Side-chain changes in a minibinder against an Ignavibacteria dodecin domain

A glycine sits in the strand that runs through this site on the dodecin domain-containing protein from Ignavibacteria bacterium, flanked by two arginines and offering only backbone to a partner. All structures and effects on binding described here are computed, not measured.

Target sequence: MSPTSQFEKKQVVGTSTKSVSDAIESVVKTYNEKNPVYWFEVTEIRGRVTQTGEIEYQVTVNLGQKTK

Starting binder, 94 residues: SEFEAEGDAEEILEALYEKLIEIAEEVGDENFFQFVLNAYSFIEETVNAGAEVVVKIRLEDYSDGKEYVLDIEIKKKKNGKYKAKVRFEEEDSN

Folding the sequences together gives this model.
Amino acid sequence: MSPTSQFEKKQVVGTSTKSVSDAIESVVKTYNEKNPVYWFEVTEIRGRVTQTGEIEYQVTVNLGQKTK
Amino acid sequence: SEFEAEGDAEEILEALYEKLIEIAEEVGDENFFQFVLNAYSFIEETVNAGAEVVVKIRLEDYSDGKEYVLDIEIKKKKNGKYKAKVRFEEEDSN
């Protein structure tokens, strides 16, 4: 029986004090190490000013990963 | 406030940049200004890669107890041009 491709979609949050792009890259890379990430989409970009006056970027990403 | 623009990628990115700078100057928060420019860099890269953007952008500002919200939508039209929409709101985050 030939297998069919199946995907799991999950919502994750990446963080960075450097940039939006770094937050995205970091979280996508982390999840790609577990299973290949086939697509992702950024749905929300949040920021929080830290106690030291730096911005913490927080990105919400929907990831698509193959389950088999 | 609301903003709309149409054009090719370069035109809508220039219009978006101008509008975001206008909002950031009105807010007058240097952290918000930095935040907006960083978000713009992401949007610019995405649009230049030929993709669309639908994203909500939020900053919590401890100094005034407010949350700044930008809803940004950049979509391709049938004729290959882009349409950009921006909505900006301030919210009390108490």

Strand 2 of the binder pairs with this strand through backbone hydrogen bonds from K56, R58 and E60 to target T43, I45 and the glycine, G47. Alongside it, binder helix 2 lays F35 and F42 on a largely hydrophobic surface. Each trial mutates the parent sequence, meaning the best binder so far.

Trial 1, E60D, is predicted to leave binding about the same. The shorter aspartate keeps the backbone bond to target G47, adding another to V49 and a salt bridge to R46. These additions bring no evident advantage, and E60 stays.

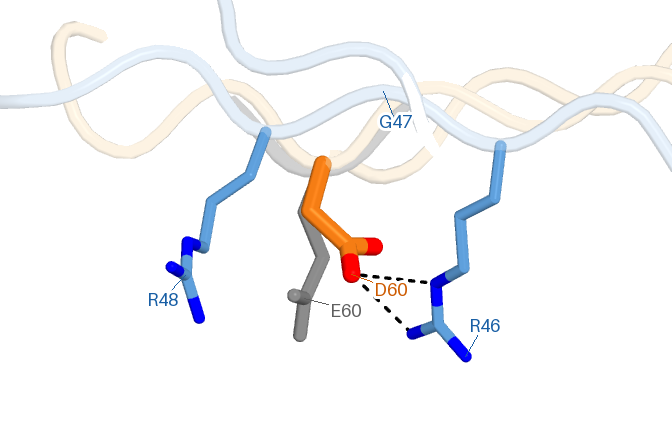
E60D near target R46, G47 and R48, with the old side chain gray, the new one orange and target residues blue. In every panel, a dashed line is a polar contact in that particular model; the text goes by what most predictions agree on, which may be fewer bonds.

Trial 2 makes E45D in helix 2, with little change in predicted binding. The glutamate only grazes target S21, and the aspartate has no lasting contact, so there seems little to lose. The mutation is dropped.

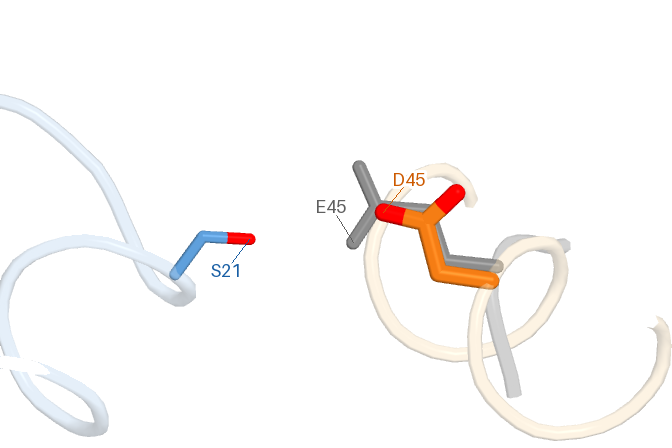
E45D beside target S21.

In trial 3, V55P is predicted to weaken binding and is discarded. This strand 2 valine rests against target T43, E44 and I45, whereas the mutant cannot be placed reliably. Proline's constrained backbone may distort the pairing strand.

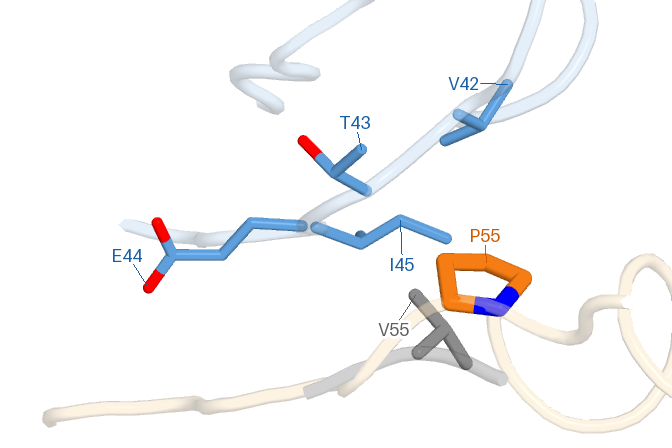
V55P with target V42, T43, E44 and I45.

Trial 4 combines A39V and K75V, and the design is predicted to bind more tightly. In helix 2, A39 brushes target V20, and the larger valine also just reaches I45. Position 75, in strand 3, makes no stable target contact either way. Better hydrophobic filling is plausible, but neither mutation is tested alone. Both enter the parent sequence.

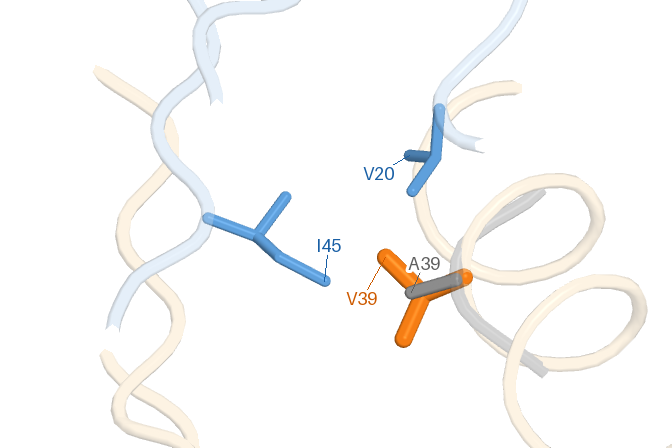
A39V near target V20 and I45.

Trial 5, I57F in strand 2, gives a design predicted to bind more weakly. Both side chains contact target I45, but binder F35 loses target I45 and R46, and binder V55 loses target T43. The ring probably crowds its neighbors, so I57 stays.

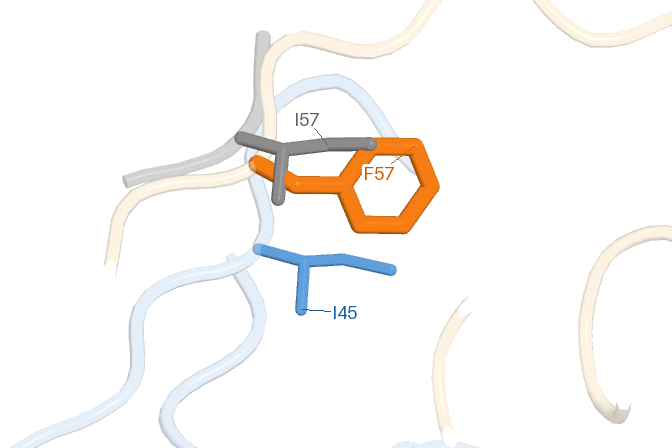
I57F beside target I45.

L59F, in trial 6, is predicted to strengthen binding and is carried forward. Leucine on strand 2 covers target G47 and V49, and phenylalanine extends this to I55. The broader hydrophobic contact may outweigh two losses: a salt bridge that the parent's E60 makes with target R46, and the contact of binder Y62 with target R48.

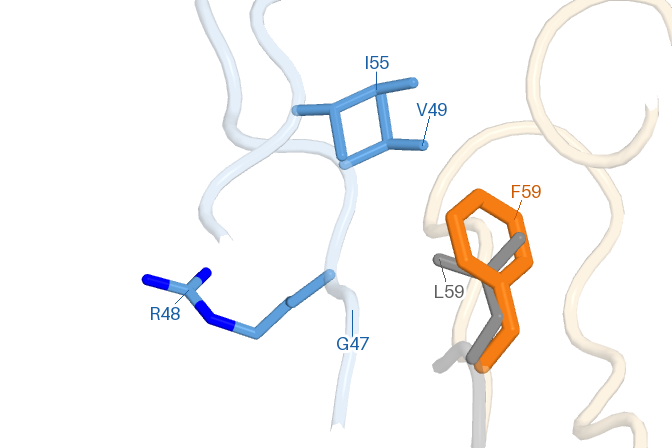
L59F with target G47, R48, V49 and I55.

Trial 7 pairs Q34K with E60D, leaving predicted binding essentially unchanged. In helix 2, lysine leans on target I55 as glutamine does. Aspartate keeps the backbone bonds to target G47 and V49 and again bridges to R46 without apparent benefit. Neither is kept.

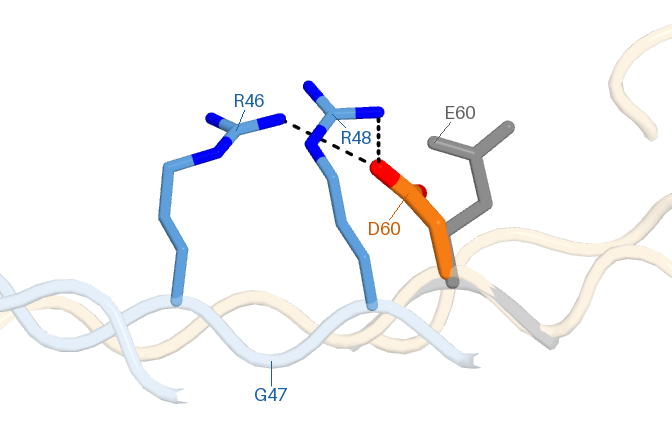
E60D with target R46, G47 and R48.

In trial 8, F42A is predicted to weaken binding greatly. From helix 2, phenylalanine spans target V20, I24, V42 and I45, while alanine reaches only V20. Removing the ring likely leaves this hydrophobic patch unfilled, and F42 is retained.

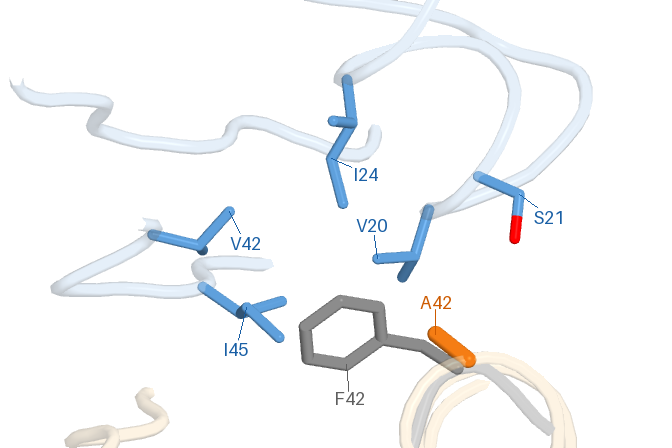
F42A among target V20, S21, I24, V42 and I45.

Trial 9 introduces I57Y and R58N, and the design is predicted to bind far more weakly. In the parent sequence, I57 lightly touches target I45, while R58 lies against target R46 and bonds to the backbone of I45 and G47. The mutant has no trustworthy modelled arrangement. Aromatic crowding would echo I57F, but the two effects cannot be separated. Both mutations are discarded.

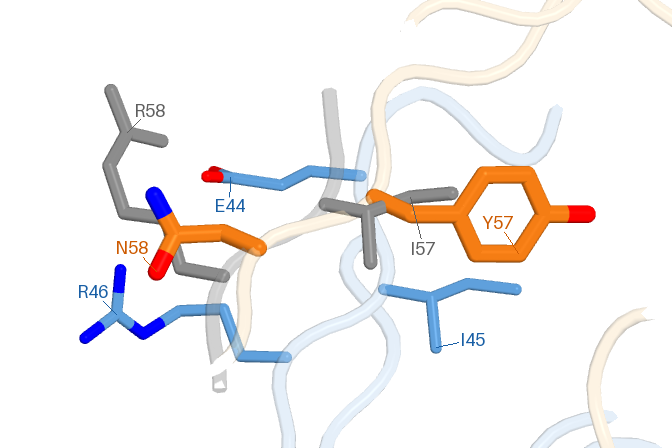
R58N and I57Y near target E44, I45 and R46.

With D61N and Y62L, trial 10 is predicted to bind about as well as the parent sequence, which stands. At the end of strand 2, position 61 loses target V49, and loop position 62 trades target Q51 for a glancing touch on V49. Binder E60 also loses its backbone bond to target V49, suggesting that these peripheral contacts are dispensable.

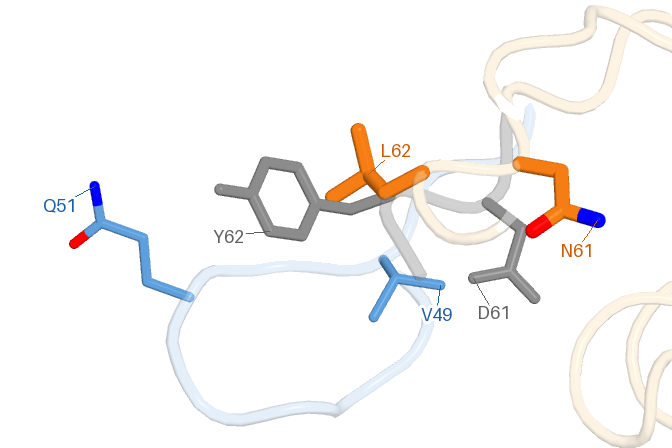
Y62L and D61N near target V49 and Q51.

In trial 11, R58I and D64M together are predicted to strengthen binding. Isoleucine preserves the backbone bonds and the contact with target R46 while adding target E44, and binder E60 regains its salt bridge to target R46. Loop position 64 has no persistent contact before or after. Isoleucine favors strands and removes a positive charge beside the target arginine, which may help, though its contribution is not isolated here. Both are adopted.

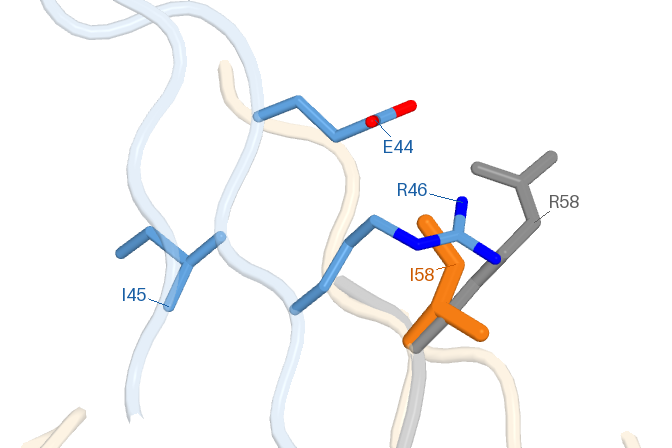
R58I with target E44, I45 and R46.

Trial 12, F35H with E60D, is predicted to weaken binding sharply and is rejected. Binder F35 lies across target I45, R46, G47, I55 and Y57, and binder E60 bridges to target R46; the mutant's placement is uncertain. Since E60D is neutral in earlier trials, the likelier cause is the smaller, more polar histidine over the glycine.

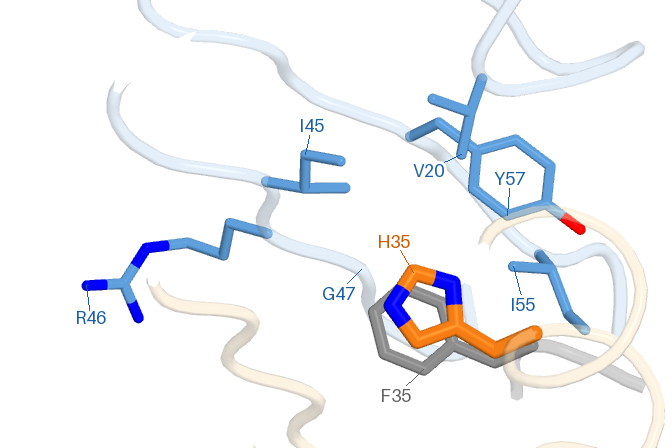
F35H among target V20, I45, R46, G47, I55 and Y57.

Trial 13 makes N38H and E60Q, and predicted binding weakens. Histidine in helix 2 still contacts target S19 and Y57, but exchanges asparagine's hydrogen bond to the target V20 backbone for one to Y57. Glutamine keeps the backbone bond to target G47 but cannot form the R46 salt bridge. Either loss could matter, and neither mutation is kept.

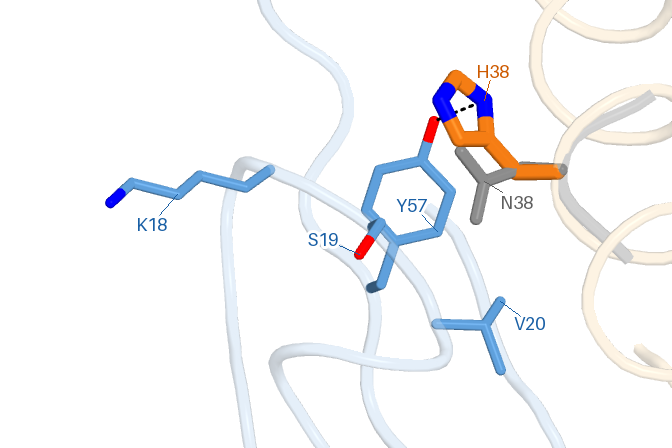
N38H near target K18, S19, V20 and Y57.

Carrying F59M and E67R, the trial 14 design is predicted to bind more weakly and is set aside. Methionine still covers target G47, while position 67 in strand 3 loses a faint contact with target R46. Binder I57 settles closer on target I45, but binder I58 loses target E44. Loss of the rigid ring or repulsion between arginines could be responsible.

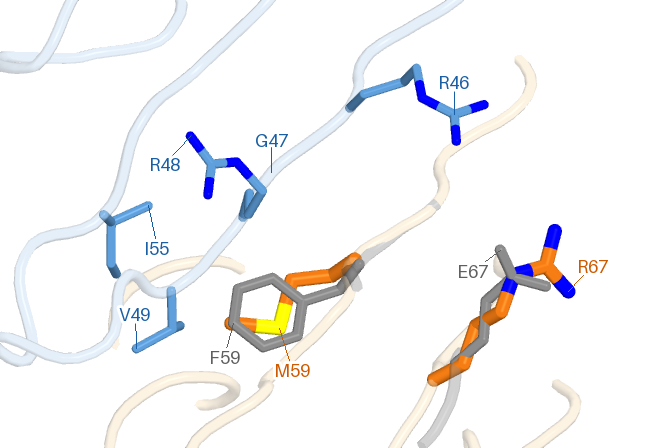
F59M and E67R with target R46, G47, R48, V49 and I55.

Trial 15 couples V55P with I58R and is predicted to weaken binding. Proline holds target I45 but gives up T43 and E44. Arginine keeps the backbone pairing but also loses target E44. Elsewhere, binder N31 leaves target I55 and binder E60 loses its salt bridge. Both mutations may contribute, and both are dropped.

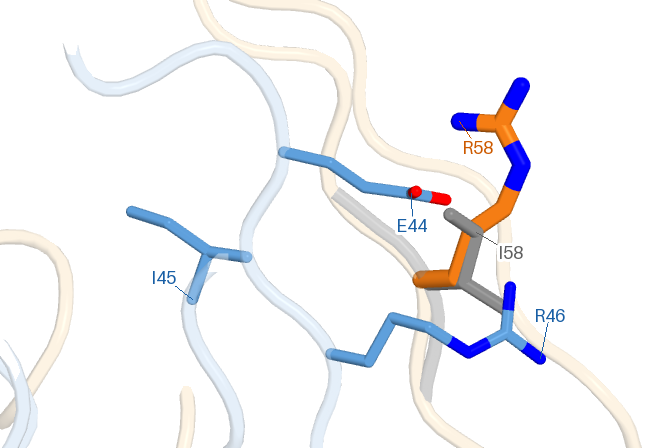
I58R with target E44, I45 and R46.

In trial 16, I57V yields a design predicted to bind more tightly, which becomes the parent sequence. Either side chain only skims target I45, but binder V39 now sits against that residue. The smaller valine may let helix 2 settle closer, consistent with the crowding inferred for larger residues here.

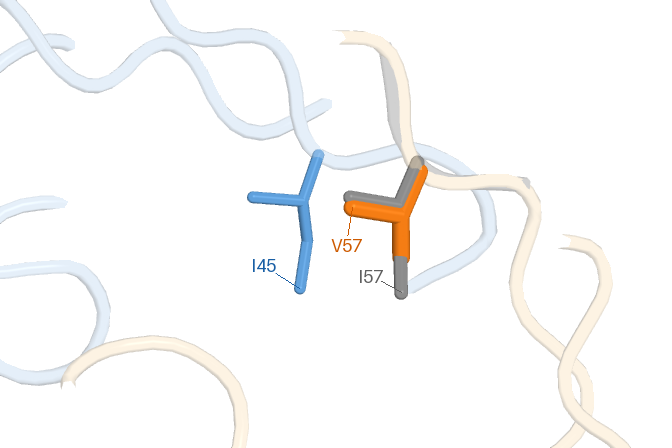
I57V beside target I45.

Trial 17 tests Q34K alone, with no appreciable effect on predicted binding. Both side chains rest on target I55, probably through their methylene groups, leaving the charge unimportant. Q34 stays.

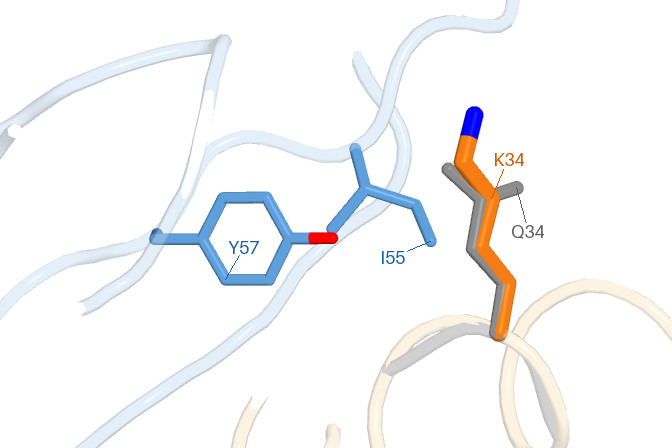
Q34K near target I55 and Y57.

In trial 18, V55P with K76R is predicted to weaken binding and is not adopted. Valine contacts target V42 through I45, proline only I45, and position 76 in strand 3 has no stable contact in either form. Binder N38 gains a hydrogen bond to target Y57, and binder F59 reaches target V49 and I55, apparently without compensating. Proline is the likely cause, given its effect alone.

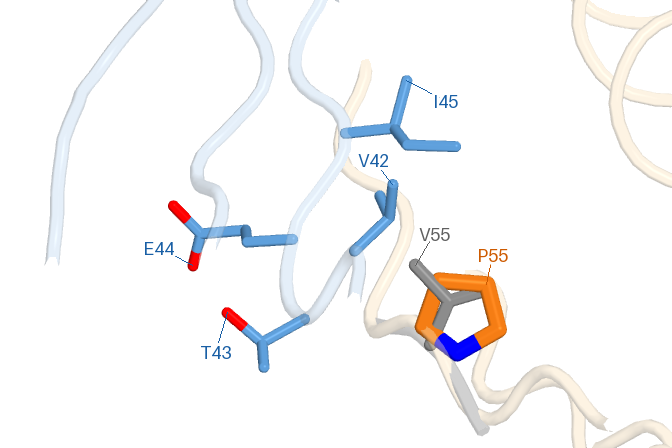
V55P with target V42, T43, E44 and I45.

The best design is that of trial 16, carrying A39V, I57V, R58I, L59F, D64M and K75V. It is predicted to bind far more tightly than the start, with a confidently modelled interface.

Final binder: SEFEAEGDAEEILEALYEKLIEIAEEVGDENFFQFVLNVYSFIEETVNAGAEVVVKVIFEDYSMGKEYVLDIEIVKKKNGKYKAKVRFEEEDSN

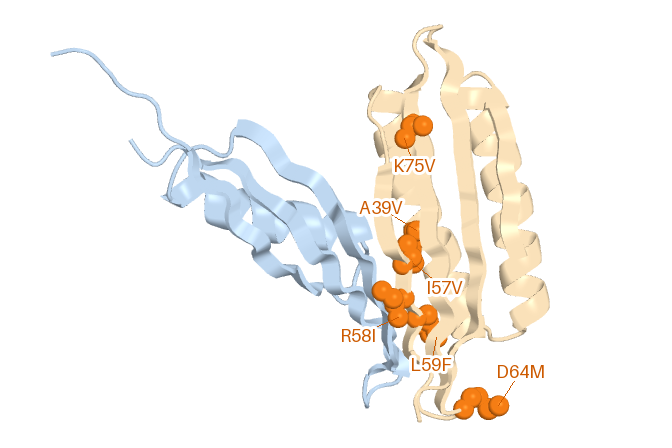
The final complex, with the target pale blue, the binder pale orange and side chains that differ from the start as orange spheres.

The predictions favor a binder strand whose backbone at positions 56, 58 and 60 pairs with target T43, I45 and G47. Along it they favor valine at 55, a compact valine at 57, phenylalanine at 59 and, less certainly, isoleucine at 58 between target E44 and R46. Either acidic residue serves at binder position 60. On the binder helix, they favor phenylalanine at 42 over target V20, I24, V42 and I45. Paired mutations also point to binder F35 over the glycine, N38 bonding to the target V20 backbone, and V39 beside target I45. Binder positions 34, 45, 61 and 62 tolerate the changes tried. The choices to avoid are proline at 55, aromatic bulk at 57, truncation at 42 and, probably, a polar ring at 35.